Client: The target is an HTH merR-type domain-containing protein from the Parcubacteria group, possibly just one domain of it.

Target sequence: MKNKNKKYTAGLRILSAKEAKAQKLVKIGEIAQEYRILPSTINFYTREGLLPEDARSIGGYRLYDRDRALAVLKKIEHLQRAKRCTIEEIKKML

Starting nanobody, numbered sequentially along the chain: DVQLVESGGGLVQPGGSLRLSCAASESISGILFMAWYRQGPGEQRELVAVISSSGSTYYADSVKGRFTISRDNAKNMVYLLMSNLRPEDTAVYYCNRLSLRPWGQGTQVTVSS

Computed backbone of the complex, before any changes:
């Protein structure tokens, strides 16, 4: 069985499902379900640069390192809850 | 915790306008994100609009050009001005600090011909 060559979109690697699984990369839906927040909120964080994606799937879906994404979401929630920070300040702490 | 209370919903005809209000129990000055979400019948709750502490805004594609989020830090209020309303905008609208629990009760918007 032949693995497809990776492509980059906007400087990101494009990964097959097998490659994504091997690197522990998951789609937004899995992150949203596990952290119990809405996928639309995660999309917003990615657009704002607070939670950058790690790669794209062949179908163009954003892929994230599961453990890193969960840690970043936890940190964002903590900072929003306990402190009042600007977007720029949060980015520096991530 | 900051408590957020939504109001201003109601019944409106297609093409109409409404302004939703979100009253905060404490100062919102410096709160990084204030947002509106909505949940239509049988649908998952979804992000509609965000306003940052710097005043930058984000809108879901479905509402761009029709909805305007704003904040009044002096009054501890966040607003959602909805114009050119459509039946698919029918939903319970929620104000939130972007995924921070708990959620409020929301305010019902019904767009019906």

Consultant: Every structure and binding outcome here is predicted, and none is measured.

Client: Were the binder to carry R101N in CDR3, how would it fare?

Consultant: It is predicted to be on par with the starting sequence, which remains the parent. R101 sits near the target's R36, another positive charge. Asparagine removes that pairing and forms a backbone hydrogen bond with the target's R81, without evident benefit.

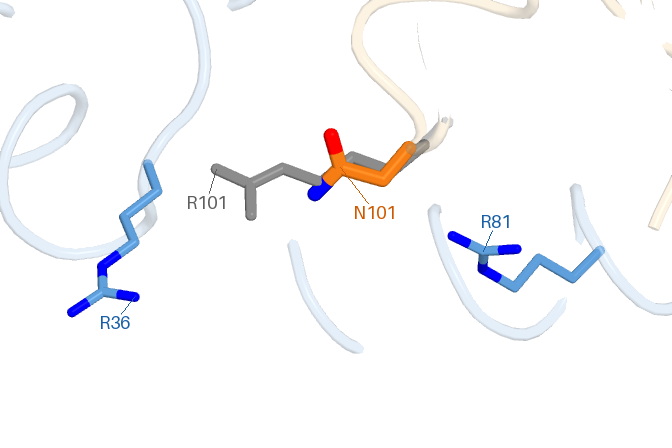
R101N beside target R36 and R81, with the old side chain gray, the new one orange and target residues blue. These views use one predicted model apiece and draw its polar contacts as dashes; only those that persist from model to model count as bonds in the text.

Client: What is your verdict on R97S, also in CDR3?

Consultant: Neutral; predicted binding is flat, so the parent sequence stays. Both residues hydrogen-bond to the target's Q80. The pose shifts, and binder L32 trades target T86 and I87 for Q80, so gains and losses may cancel.

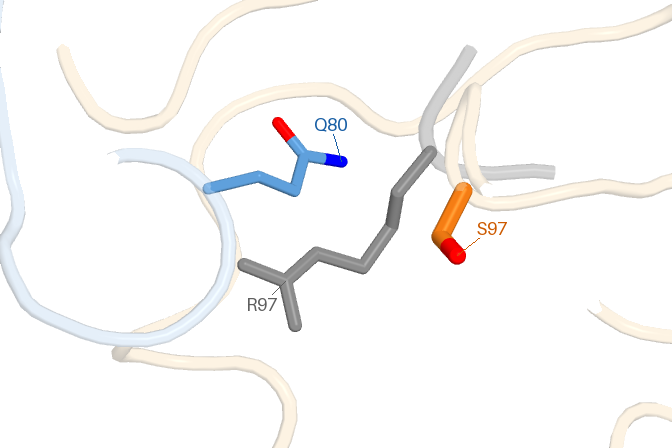
R97S with target Q80.

Client: How does a variant with F33W in CDR1 plus R101N rank?

Consultant: Above the parent sequence in the predictions, and both substitutions carry forward. F33 lies against the target's F44, Y45, L50 and I87. Tryptophan keeps these and reaches I76 and Q80, while N101 only grazes target R81. Since R101N alone is neutral, the gain probably comes from the larger ring filling this mostly hydrophobic surface.

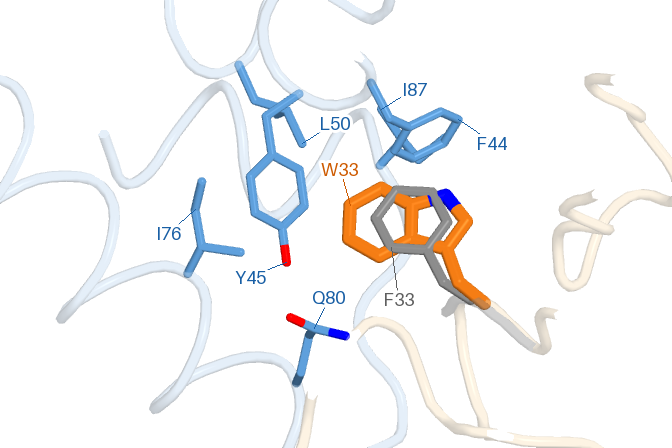
F33W among target F44, Y45, L50, I76, Q80 and I87.

Client: What happens to binding with G30W in CDR1?

Consultant: It is predicted to improve, and this variant becomes the parent sequence. Glycine offers a backbone hydrogen bond to the target's R84, whereas tryptophan rests against target K83. A broad ring along lysine's hydrocarbon stem plausibly outweighs the lost bond.

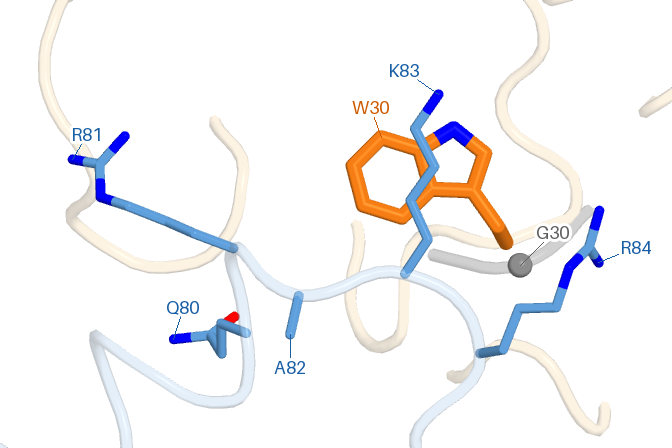
G30W beside target Q80, R81, A82, K83 and R84.

Client: How would the binder fare with W33L and N101E?

Consultant: Likely far worse, with no reliable pose predicted, so neither is kept. Leucine may cover too little of W33's hydrophobic patch, and glutamate adds a charge where N101 hardly meets the target. Their effects can't be separated.

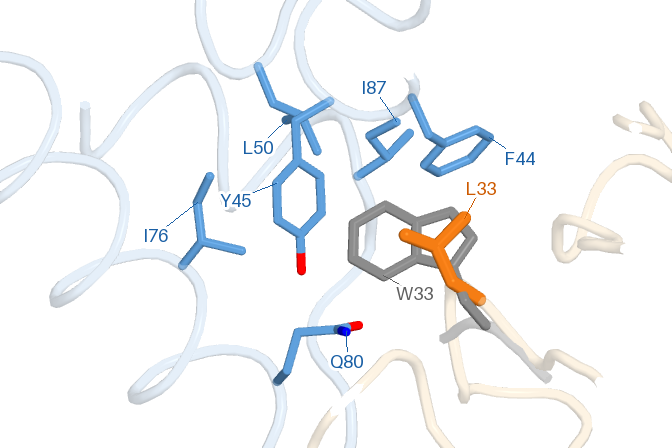
W33L with target F44, Y45, L50, I76, Q80 and I87.

Client: Your verdict on S99Q in CDR3?

Consultant: Neutral in the predictions, leaving the parent sequence unchanged. Like serine, glutamine touches the target's I37 and hydrogen-bonds to T41. It adds packing and a backbone bond to target L38, but binder W103 loses that residue, which may make it an even trade.

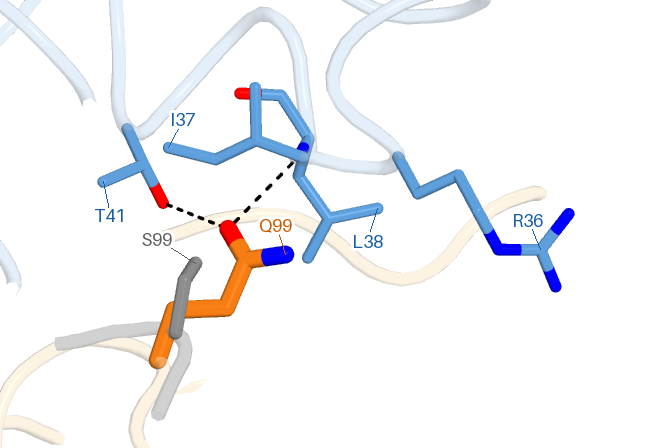
S99Q near target R36, I37, L38 and T41.

Client: Where does S52W in CDR2 with L98I in CDR3 rank?

Consultant: Far below the parent sequence in predicted binding, so both are dropped. Position 52 goes from brushing the target's I87 to packing against it and F44, but binder W33 loses F44. Isoleucine keeps L98's contacts with target F44 and Y45 and loses T41, while binder S99 and L100 also shed contacts. Either the new ring or isoleucine's early branch could be unsettling its neighbours.

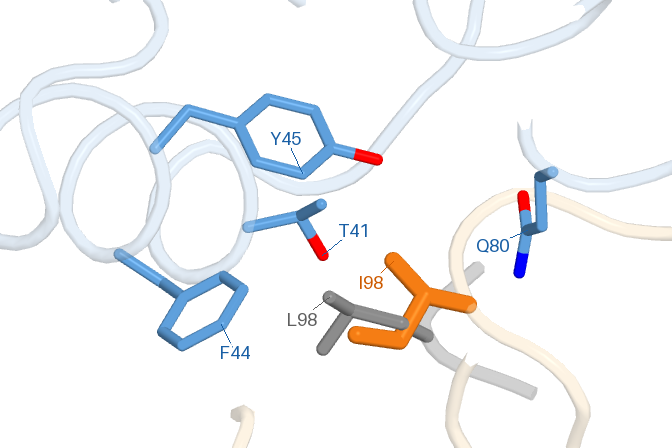
L98I with target T41, F44, Y45 and Q80.

Client: What if we go with W33F and, in CDR2, V50I?

Consultant: Predicted binding gets much weaker, with no dependable pose, and the parent sequence stands. Binder W33 and V50 both lean on the target's F44. Returning to phenylalanine probably surrenders the earlier gain, but the starting design tolerates it, so crowding by isoleucine may also contribute.

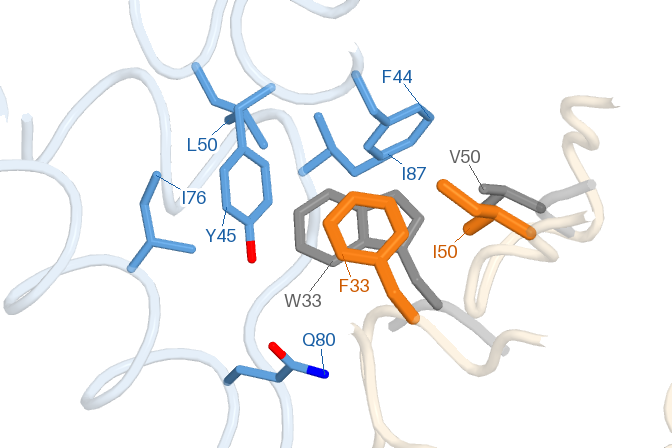
W33F and V50I near target F44, Y45, L50, I76, Q80 and I87.

Client: Were the binder to carry L98E, how would it do?

Consultant: Likely far worse; the prediction finds no convincing pose, and leucine stays. L98 nestles against the target's T41, F44 and Y45. Burying a carboxylate beside those aromatic rings presumably costs water contacts that nothing replaces.

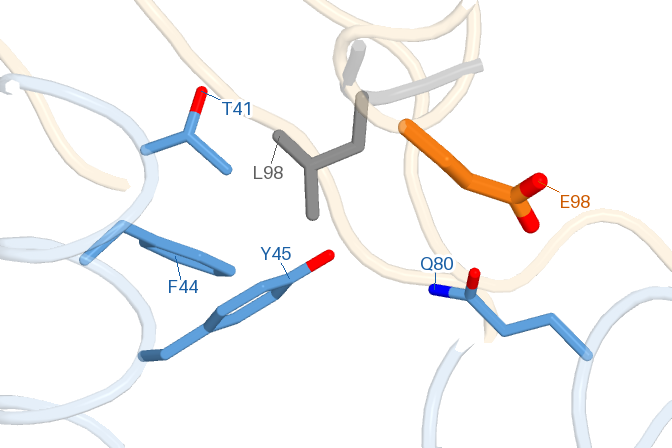
L98E facing target T41, F44, Y45 and Q80.

Client: What verdict would you give L98I with N101F?

Consultant: Strongly unfavourable in the predictions, so neither is adopted. F101 gains packing on the target's R81, but I98 again loses T41, and binder R97 loses its bond to the backbone of target Q80. Both variants containing L98I fall sharply, which casts suspicion on it, though it never appears alone.

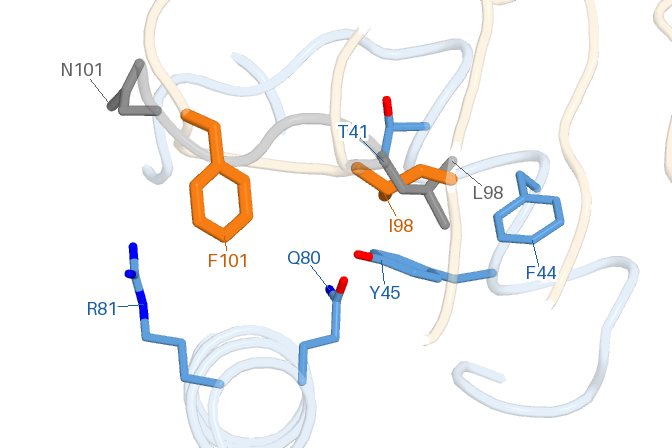
L98I and N101F with target T41, F44, Y45, Q80 and R81.

Client: How should Y58M in CDR2 with N101I be ranked?

Consultant: Far below the parent sequence, which stays; no trustworthy pose is predicted. Y58 packs against the target's F44 and R47 and hydrogen-bonds to R47, and methionine has neither its ring nor its hydroxyl. That is a plausible cause, but replacing the lightly engaged N101 with isoleucine could matter too.

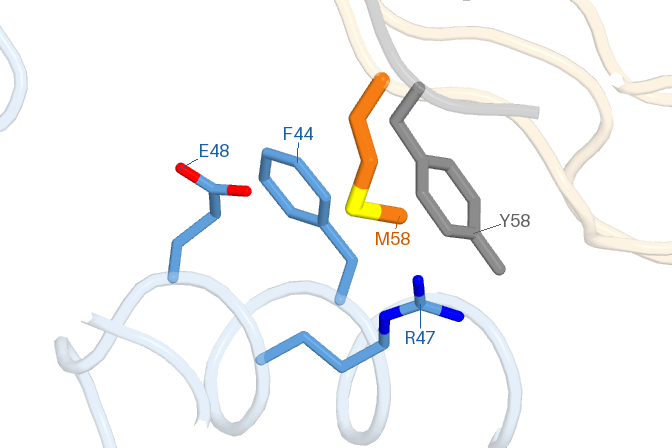
Y58M near target F44, R47 and E48.

Client: What happens with S52R and, in CDR3, L100F?

Consultant: Predicted binding is roughly unchanged, so we keep the parent sequence. Unlike serine, R52 forms a salt bridge with the target's E48 and sits firmly on I87. Position 100 moves from packing on target E77, Q80 and R81 to Y45, I76 and E77, with a backbone bond to R81. Binder S99 loses packing on target T41, but the contacts don't clearly explain why the additions bring nothing.

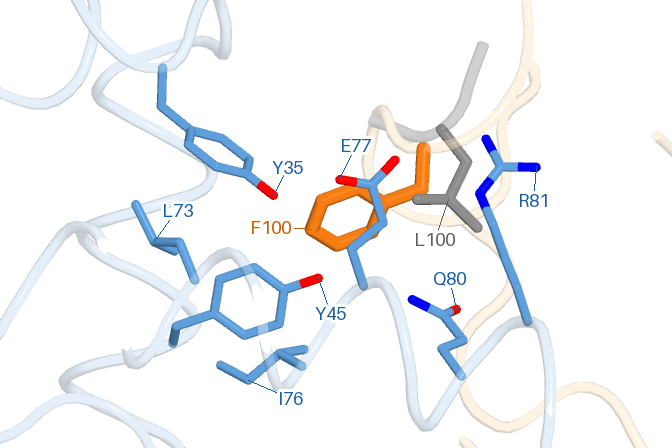
L100F among target Y35, Y45, L73, I76, E77, Q80 and R81.

Client: How would the binder fare with L32K in CDR1?

Consultant: Likely better, and this variant is the new parent sequence. Leucine touches the target's T86 and I90. Lysine keeps both, adds C85 and I87, and hydrogen-bonds to the backbone of A82 and C85. Its stem seems to suit the hydrophobic surface while its amine satisfies the loop's carbonyls. Binder W30 also gains target A82, although W33 loses target Y45 and L98 loses target T41.

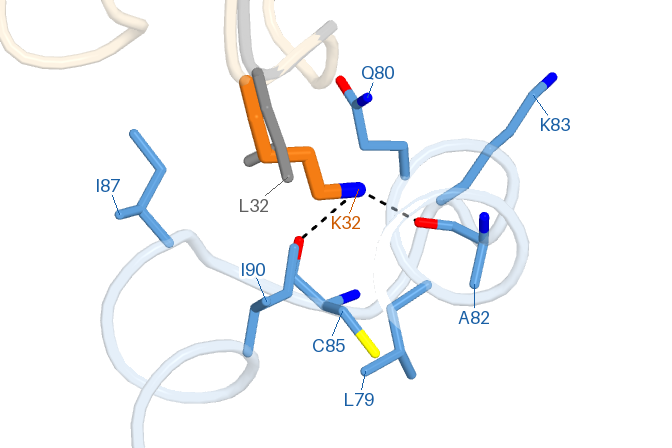
L32K with target L79, Q80, A82, K83, C85, I87 and I90.

Client: And the verdict on L98F with S99I?

Consultant: Very unfavourable; no credible pose is predicted, and both are discarded. Phenylalanine may be too bulky where L98 meets the target's F44 and Y45, and isoleucine cannot make S99's side-chain hydrogen bond to target T41. Either could be responsible.

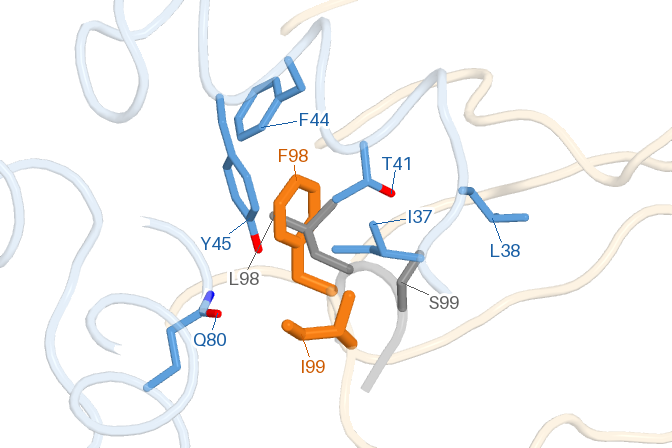
L98F and S99I near target I37, L38, T41, F44, Y45 and Q80.

Client: Where does K32F rank?

Consultant: Below the parent sequence in the predictions, so lysine stays. Phenylalanine retains the target's T86 and I87 but loses C85, I90 and the backbone hydrogen bonds, and new contacts from binder W33 and L100 don't compensate. With leucine also trailing lysine, the polar tip appears to matter.

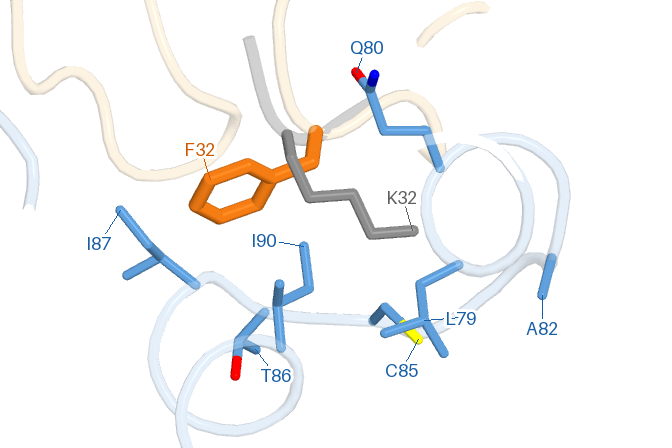
K32F with target L79, Q80, A82, C85, T86, I87 and I90.

Client: What happens if we go with S53N in CDR2 and S99W?

Consultant: Binding is predicted to weaken, and the parent sequence is retained. Position 53 only skims the target's I87 either way. W99 reaches target L38 and the backbone of R36 but gives up the T41 hydrogen bond. Binder framework residues Q44, R45 and L47 also lose contacts, perhaps displaced by the big ring, though S53N isn't excluded as a cause.

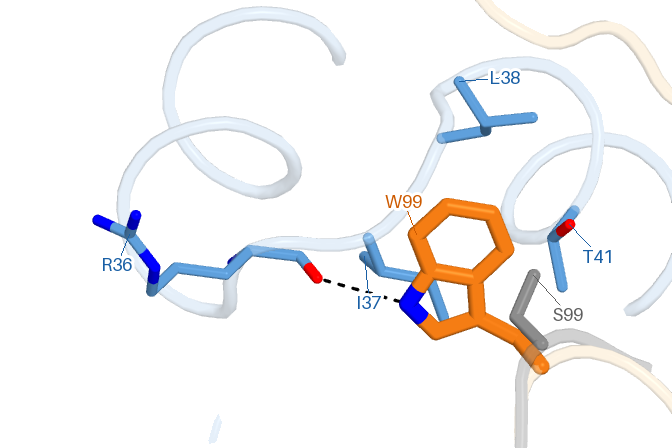
S99W beside target R36, I37, L38 and T41.

Client: Were the binder to carry W30Y, how would it fare?

Consultant: Likely worse, so tryptophan stays. W30 covers the target's A82 and K83, while tyrosine holds only K83, and binder E26 loses its salt bridge to that lysine. The smaller ring seems to support this loop less well.

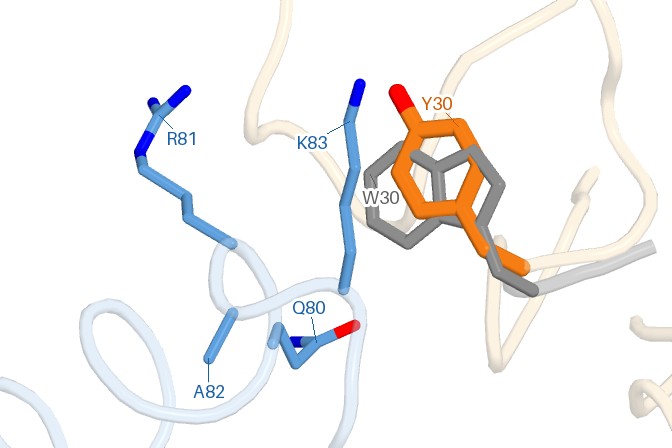
W30Y near target Q80, R81, A82 and K83.

Client: Which design comes out best overall?

Consultant: The one carrying G30W, L32K, F33W and R101N. It is predicted to bind far better than the start, with a confidently modelled interface.

Final sequence: DVQLVESGGGLVQPGGSLRLSCAASESISWIKWMAWYRQGPGEQRELVAVISSSGSTYYADSVKGRFTISRDNAKNMVYLLMSNLRPEDTAVYYCNRLSLNPWGQGTQVTVSS

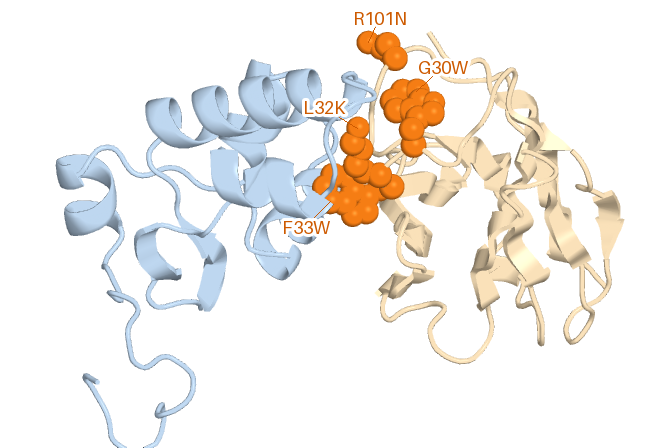
The final complex, with the target pale blue, the binder pale orange and side chains that differ from the start as orange spheres.

Client: So what does this target want from a binder?

Consultant: The predictions favor a hydrophobic centre around the target's F44, met by tryptophan at binder position 33 and leucine at 98, alongside V50 and Y58. For the target's loop from A82 to T86, they favor tryptophan at 30 and lysine at 32, whose long stem packs while its tip bonds to backbone. Position 99 does best with a polar side chain, serine or glutamine, that can hydrogen-bond to target T41. Binder framework residues Y37, Q44, R45, L47 and W103 hold the target's stretch from L38 to T41, while 97 and 101 each tolerate a smaller polar residue.

The predictions disfavor a negative charge at 98, a smaller ring at 30 and phenylalanine at 32. On the less certain evidence of paired substitutions, also avoid shrinking 33, reshaping 98, removing the tyrosine at 58 or putting a hydrophobic side chain at 99.